Target: 4-hydroxy-3-methylbut-2-en-1-yl diphosphate synthase (flavodoxin), a bacterial enzyme. Sequence: MDKITRRQSTKVMVGNVQIGGNADINVQSMTNTFTKDVKATVYQILQLEEAGCEIIRVAVADDEDANAIKEIKKQIHIPLVADIHFDYRLALKSIENGIDKLRINPGNIGGRDRVKKVVEKAKERNIPIRIGVNAGSIHKDILKKYGGPSSEGMVESALEHVKILEDLDYDQIVISMKGTDIKMTIEAYKSMARKVPYPLHLGITHAGTFFEGSIRSAIGVGSLLAEGIGDTIRISLTDDPLEEVRVAREILKSLNLRNFGINYITCPTCGRTRIRLIDLSKKIQEGLKNVNKPITVAIMGCAVNGPGEARQADIGIAGGKGEALLFKKGQIIGKVKEEDLVKTLLEEIEKLP
Starting binder: DDDDEDFLFDFLDFDEDFEDLREMLREAREYFNSNGFDLKKFAKRFLDNDGDGKTLRQYLIYFYIFYEDGNSDFFFELFLREFRRRR

The predicted pose of the binder on its target:
Amino acid sequence: MDKITRRQSTKVMVGNVQIGGNADINVQSMTNTFTKDVKATVYQILQLEEAGCEIIRVAVADDEDANAIKEIKKQIHIPLVADIHFDYRLALKSIENGIDKLRINPGNIGGRDRVKKVVEKAKERNIPIRIGVNAGSIHKDILKKYGGPSSEGMVESALEHVKILEDLDYDQIVISMKGTDIKMTIEAYKSMARKVPYPLHLGITHAGTFFEGSIRSAIGVGSLLAEGIGDTIRISLTDDPLEEVRVAREILKSLNLRNFGINYITCPTCGRTRIRLIDLSKKIQEGLKNVNKPITVAIMGCAVNGPGEARQADIGIAGGKGEALLFKKGQIIGKVKEEDLVKTLLEEIEKLP
Amino acid sequence: DDDDEDFLFDFLDFDEDFEDLREMLREAREYFNSNGFDLKKFAKRFLDNDGDGKTLRQYLIYFYIFYEDGNSDFFFELFLREFRRRR
Repeated sequence: MDKITRRQSTKVMVGNVQIGGNADINVQSMTNTFTKDVKATVYQILQLEEAGCEIIRVAVADDEDANAIKEIKKQIHIPLVADIHFDYRLALKSIENGIDKLRINPGNIGGRDRVKKVVEKAKERNIPIRIGVNAGSIHKDILKKYGGPSSEGMVESALEHVKILEDLDYDQIVISMKGTDIKMTIEAYKSMARKVPYPLHLGITHAGTFFEGSIRSAIGVGSLLAEGIGDTIRISLTDDPLEEVRVAREILKSLNLRNFGINYITCPTCGRTRIRLIDLSKKIQEGLKNVNKPITVAIMGCAVNGPGEARQADIGIAGGKGEALLFKKGQIIGKVKEEDLVKTLLEEIEKLP
Repeated sequence: DDDDEDFLFDFLDFDEDFEDLREMLREAREYFNSNGFDLKKFAKRFLDNDGDGKTLRQYLIYFYIFYEDGNSDFFFELFLREFRRRR
């Protein structure tokens, strides 16, 4: 299968994690706690780490949030990003407290002099800056120029902000241009990808639950990734941030851009498949959902098609009535009762290298 | 309407140079009003209870962050829960 040819981008270090420069595409999420509640914030971040989140963003809305950064960093193991709006002094304080990356919108952080202060402090500490432009917060002059929201307006707004940083001789830049109109957002990212060398942070803004939001994100983020565009991704759902991480990892896995966790091969249709296979597959997948080994697991309930597919996987089952044949590395290793399948799979998966 | 924006801006003790912040307060008010809540009345309740409005300021900044991200409904529900807990 032909590999996706990835866009060349500059190398940006976020703590010890590389963005761009042909690094693996990183999975980001954002907490939905009040950041100053250090216990709640750390608890959520640690759950997100276990699910495979690689960079985490927190809101920093006041001094207490900024002051919490130092204690949060002591207890977590992935880079921390501060999301700063309206008060540039919170960005300065976040840098003092050891933040790994800033997200700012120069349009609401203050005038050029205030942005300059943030950039100079970030430059002293080698703190990368993500310029985040959202379609809903484009400056009125640009909206008027283009007759409303447009991909051209998003790109122009982002370039204006990028120019501010470039004029200050700072190139540790990451760019995002998020919108709710998927086609407009795709067009904006494609255009920006041709105009600047900086890493792109992909995301779609949308108000959807797991099902709808996953599909919208897969279309918007996935289509860009399939064309080699994107260096980090964040999936935004109106639900649990854990689901955001899982969706992000599945998008990357589906495009063969990352090799995460279990790849399932299941028999989706068979006229002779027992109904219990669907329920069993759901139970197995739920029971294995936190396994991070990059293996292929086959779950087959059909004796006609199952043995072939089960032998191709790292481990698998080919089910029959009340029990299944267990395969490992193409060889039958035993029979397992249905009530023991999840437990047995977990045990055998742990033995895999 | 200008009076409401001036009240919220002064009450919340933001830097007076931020026209973009005034615009965001107007958008927040419109969002709250469309959901049946008068933001000015809520602000007065925080003043009556907490005395300085710092809690409301934090909530409005968090509302803006999640609104910009497209997830304001989640924060709106958190805000309602905190509002009810105080009364």
Every structure here, and every effect on binding, was computed from predicted complexes judged at their interface; nothing was measured.

The first step set Y59K against the template, meaning the best design so far, which here was the starting binder. Looking at Y59K, the predicted binding verdict was unfavorable, by a wide margin. Y59 sat in the binder's helix 4 and rested its ring against the target's F34. With lysine there, the modelling no longer settled on a dependable placement for the binder, so there were no new contacts to read. A plausible reason is that lysine put a positive charge where an aromatic ring had met another. The template stayed as it was.

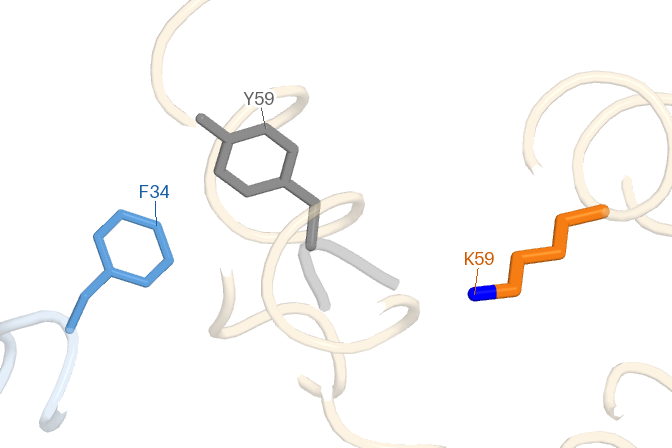
Y59K, with the old side chain in gray, the new one in orange and the target's F34 in blue. Here and below, any dashes link polar atoms that lie close in one sampled model; only those that persist from model to model count as bonds in the text.

Next came D69Y, near the end of helix 4. Versus the template, D69Y was predicted to bind worse. D69 had formed a salt bridge with the target's R234. Y69 lay against M30 instead, hydrogen-bonded to R57 and D83, and shared a backbone-to-backbone hydrogen bond with H206. Those new contacts evidently did not make up the difference, and the likely cost was the lost negative charge opposite R234. The mutation was dropped.

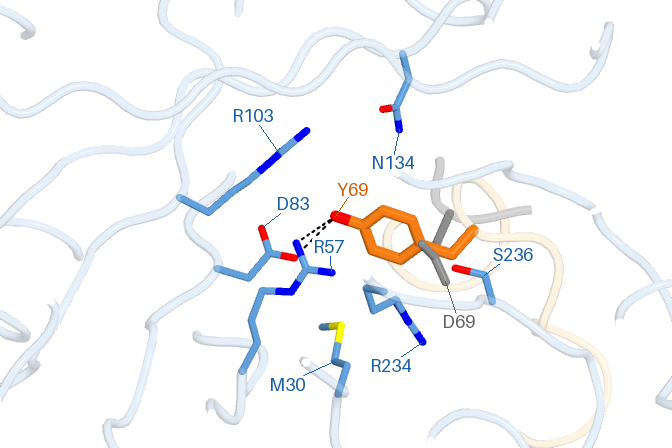
D69Y, shown with target residues M30, R57, D83, R103, N134, R234 and S236.

The third step tried D15R, in a binder loop. The effect of D15R was predicted to be neutral for binding. D15 had made a salt bridge with the target's R114, whereas R15 came close to R89, another positive charge. That swap alone would suggest a loss. Elsewhere, Q58 picked up contact with K36 and a hydrogen bond to D65, while F18 let go of G110. The gains may have offset the losses, but the contacts do not settle it. The template kept D15.

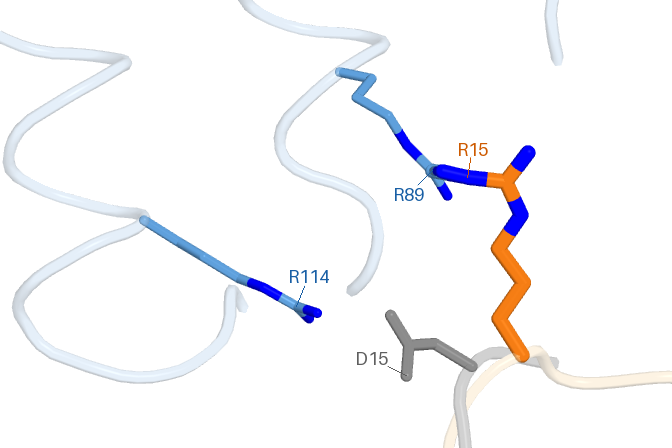
D15R, shown with target residues R89 and R114.

G70N changed the short loop that follows helix 4. It was predicted to make the binder no more or less sticky toward the target. G70 had only grazed the target's H206, A207 and T238, and N70 did no more than brush H206. With so little contact before or after, a small polar side chain probably had little to change. The template was not altered.

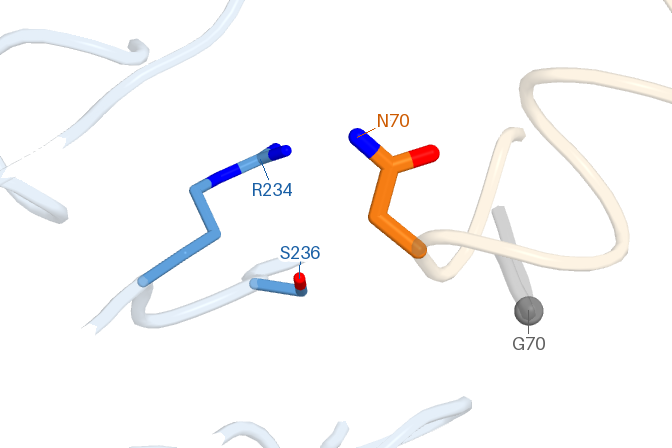
G70N, shown with target residues R234 and S236.

Looking at F74Y, in helix 5, the predicted binding verdict was neutral. F74 had lain against the target's N32, and Y74 did the same. The two side chains share an aromatic ring and differ by one hydroxyl group, which formed no new hydrogen bond with the target in the model. The preserved ring contact is the likely reason so little changed. F74 stayed in the template.

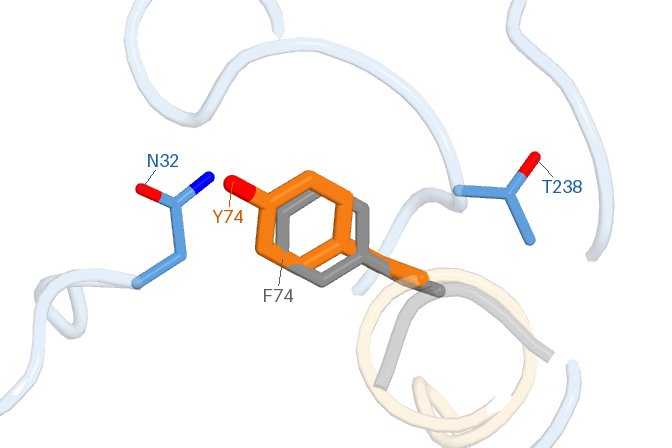
F74Y, shown with target residues N32 and T238.

The sixth step was I65G, in the middle of helix 4. Versus the template, I65G was predicted to bind worse. I65 had pressed its side chain against the target's H85. Glycine has no side chain to offer, and G65 came only marginally near D83 and H85. The likely reason is simply the missing hydrophobic bulk. The mutation was not carried forward.

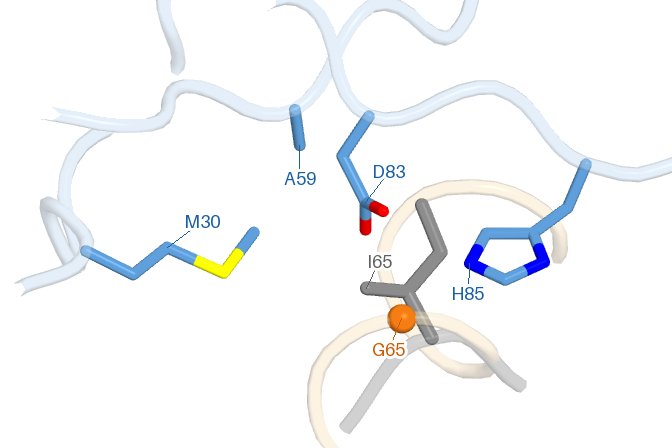
I65G, shown with target residues M30, A59, D83 and H85.

F75D replaced another aromatic residue in helix 5. The effect of F75D was predicted to be unfavorable for binding. F75 had sat against the target's F34, but D75 held no lasting contact with the target. Nearby, the binder's Y62 also lost its hydrogen bond to T35. An aspartate is small and charged, a poor stand-in for a ring beside F34, which probably accounts for the drop. The template kept F75.

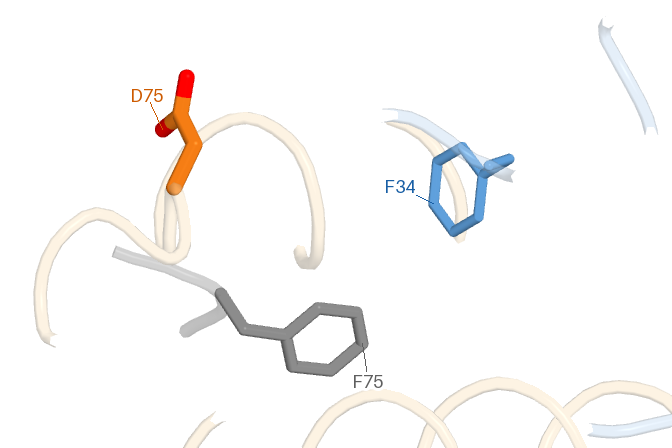
F75D, shown with target residue F34.

E23Y came next, in helix 2. It was predicted to make the binder stickier toward the target. E23 had hardly reached the target's K140, while Y23 lay against G136. Two other binder residues gained contacts as well: D20 with F86, and Y67 with H206. The larger aromatic side chain probably covered target surface that glutamate had left open, though the shifts elsewhere may have contributed. E23Y was carried forward, so the template now had Y23.

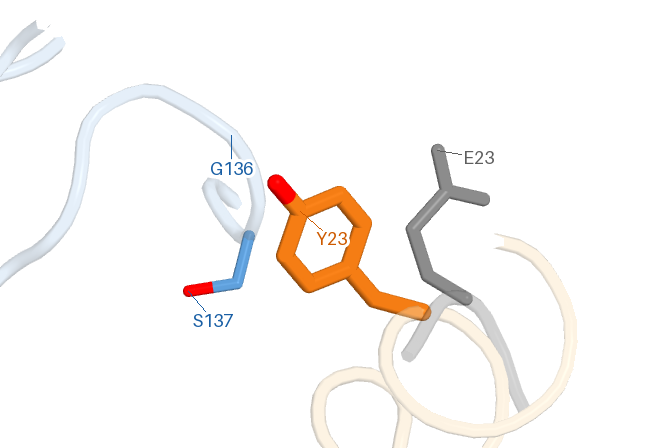
E23Y, with the old binder laid onto the new pose, shown with target residues G136 and S137.

On that new template, the ninth step shortened an acid in helix 2. Looking at E19D, the predicted binding verdict was neutral. E19 had touched the target's H139 and K140. D19 kept to H139, adding a hydrogen bond to it, but lost K140. Elsewhere, F75 gained contact with N32 and Y67 lost its contact with H206. The same negative charge on a shorter side chain appears to have traded one neighbor for a closer hold on another. The template kept E19.

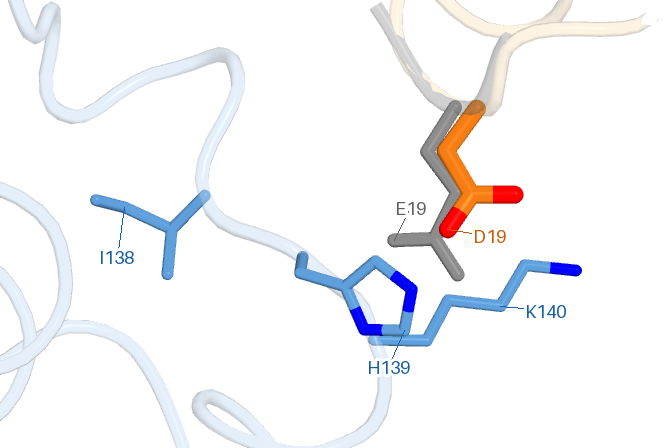
E19D, shown with target residues I138, H139 and K140.

D6N was a change in helix 1, away from the interface. Versus the template, D6N was predicted to bind equally well. Neither D6 nor N6 had any lasting contact with the target, so removing this negative charge probably mattered little to the interface. The one recorded change was at a distance, where Y67 lost its contact with H206, with no visible penalty. D6 was retained.

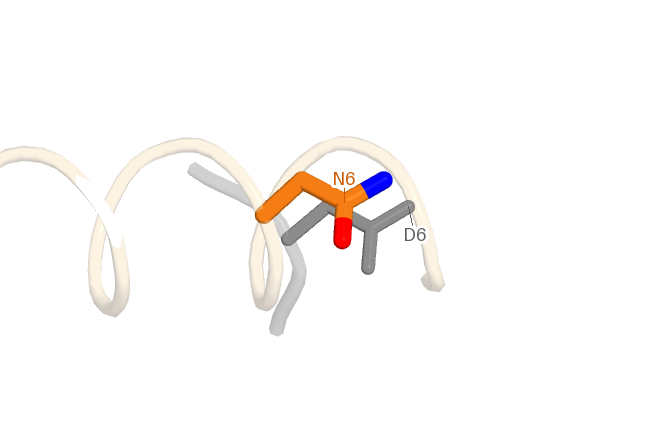
D6N, with no target residue close enough to be drawn.

L21V, in helix 2, exchanged one hydrophobic side chain for a slightly smaller one. The effect of L21V was predicted to be neutral for binding. L21 had rested against the target's F86, and V21 still did. F75 also gained contact with N32. Valine seems to have supplied enough nonpolar surface to hold its place beside F86. With no clear gain, the template kept L21.

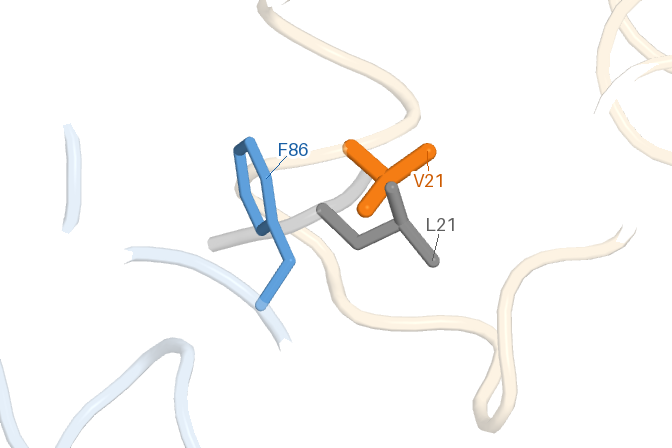
L21V, shown with target residue F86.

The twelfth step removed a side chain in helix 4. I61G was predicted to make the binder less sticky toward the target. I61 had nestled against the target's A61 and F86, whereas G61 made only faint contact with A61. The surroundings loosened too: D20 lost both its contact with F86 and its hydrogen bond to S137, although D15 also moved out of an unfavorable closeness to D87. The loss of hydrophobic bulk is the likeliest cause. I61 stayed.

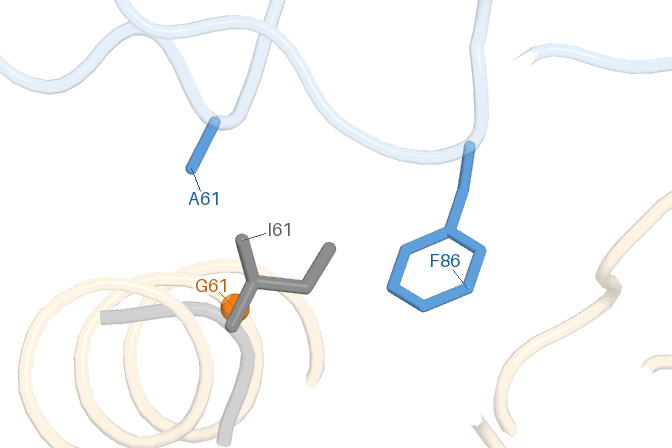
I61G, shown with target residues A61 and F86.

Position 59 was then revisited with a ring that lacks the hydroxyl. Looking at Y59F, the predicted binding verdict was neutral. F59 rested against the target's F34 just as Y59 had. D20 lost a hydrogen bond to S137, without visible cost. It seems the hydroxyl of Y59 contributed little here, which fits its having made no hydrogen bond to the target. The template kept Y59.

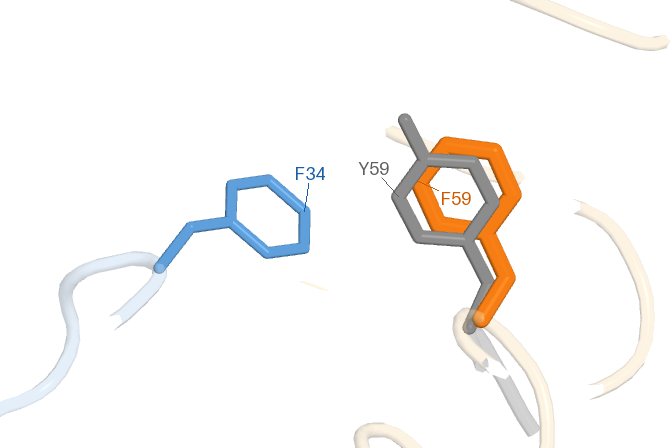
Y59F, shown with target residue F34.

D69P returned to the end of helix 4. Versus the template, D69P was predicted to bind far worse. D69 had paired with the target's R234 and touched S236. With proline, the modelling gave no trustworthy placement of the binder. Like tyrosine at this position, proline has no negative charge to offer R234, which probably explains part of the loss; the contacts cannot show why this drop was the larger. D69 remained in the template.

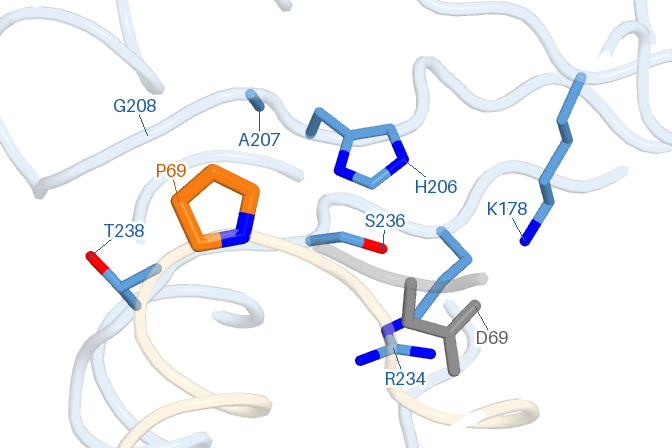
D69P, laid onto the earlier design's pose, shown with target residues K178, H206, A207, G208, R234, S236 and T238.

A third replacement at position 59 was Y59M. The effect of Y59M was predicted to be neutral for binding. Unlike the tyrosine, M59 held no lasting contact with the target's F34. The ring contact therefore seems dispensable on its own, and an uncharged, largely nonpolar side chain was tolerated. This also suggests that lysine's trouble here was its charge more than the absence of a ring. The template was left with Y59.

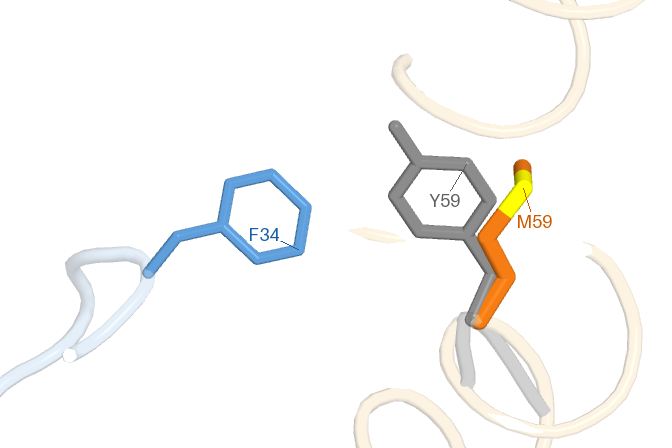
Y59M, shown with target residue F34.

Q58A, next door in helix 4, swapped a polar side chain for a small nonpolar one. It was predicted to make the binder stickier toward the target. Q58 had hydrogen-bonded to the target's K36 and D62, and A58 gave up both bonds, lying against A61 and D62 instead. F66 also lost contact with T31, and Y67 with H206. On a plain tally this looks like a loss, so the contacts explain the result poorly; perhaps a small nonpolar side chain simply suited A61 better. Q58A joined the template.

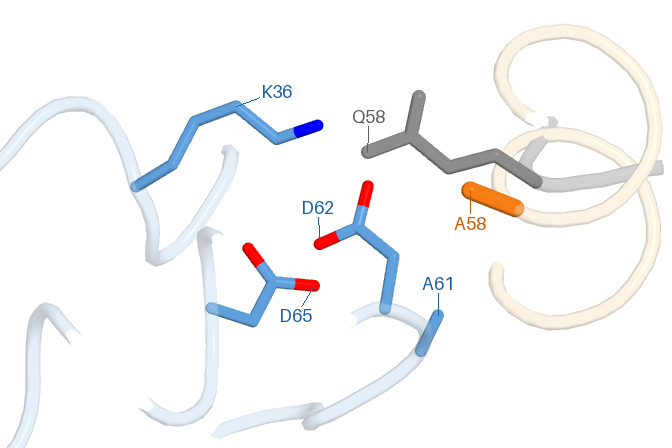
Q58A, shown with target residues K36, A61, D62 and D65.

The seventeenth step lengthened an acid in helix 2. Looking at D20E, the predicted binding verdict was favorable. D20 had touched the target's F86 and N108 and hydrogen-bonded to N108. E20 kept that hydrogen bond and the contact with F86, and also reached S137. Nearby, E19 gained a hydrogen bond to the backbone of K140, while R26 came close to K140's like charge. The likely advantage was extra reach with the charge unchanged. D20E was carried forward.

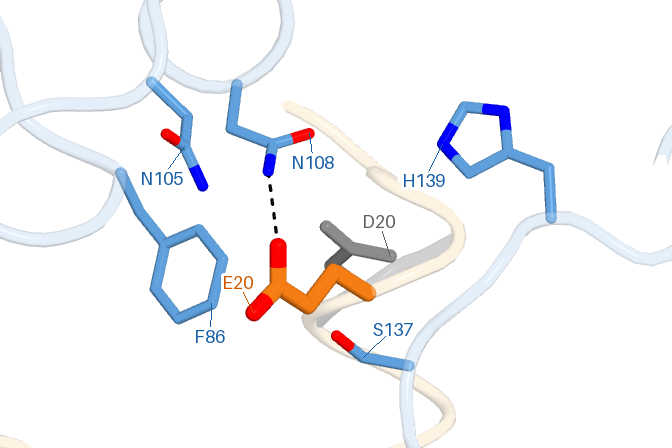
D20E, shown with target residues F86, N105, N108, S137 and H139.

That was the last step, and its template was the best design overall. It combined E23Y, Q58A and D20E, and was predicted to bind far better than the starting binder.

Final binder: DDDDEDFLFDFLDFDEDFEELRYMLREAREYFNSNGFDLKKFAKRFLDNDGDGKTLRAYLIYFYIFYEDGNSDFFFELFLREFRRRR

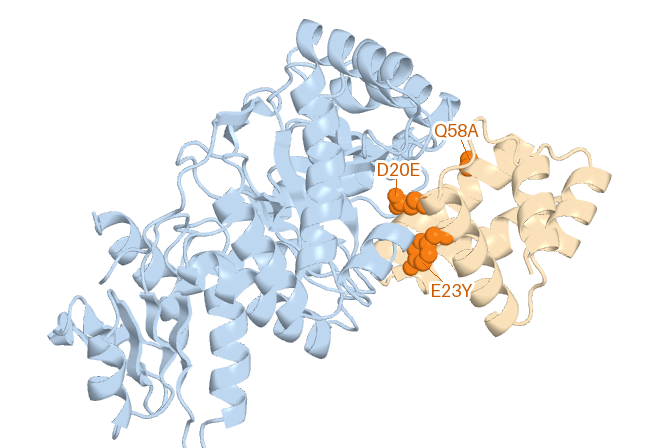
The whole final complex, with the target in pale blue, the binder in pale orange and the side chains that differ from the start as orange spheres.

What this target wants, as far as these predictions go, is a binder whose helix 4 carries a nonpolar face with an acid near its end. At positions 61 and 65, the predictions favored isoleucine, which lies against A61 and H85 among others, over glycine. At 58 they favored alanine over glutamine, despite the lost hydrogen bonds. At 69 they favored aspartate, facing R234; tyrosine and proline both fared worse, so a negative charge is the safest choice there.

Around F34, the advice is to avoid charge. Position 59 accepted tyrosine, phenylalanine or methionine but not lysine, and position 75 favored phenylalanine over aspartate. Y62, which contacts F34 and hydrogen-bonds to T35, A59 and D65, was never varied, so its importance is only suspected.

Helix 2 rewarded reach. Tyrosine at 23, against G136 and S137, and glutamate at 20, bonded to N108 and touching S137, were both favored over the original residues, although contacts elsewhere shifted at the same time. Position 21 needs something nonpolar against F86, and leucine and valine served equally well. Positions 6, 15, 19, 70 and 74 tolerated the single change tried at each, which makes them lower priorities, not proven free choices.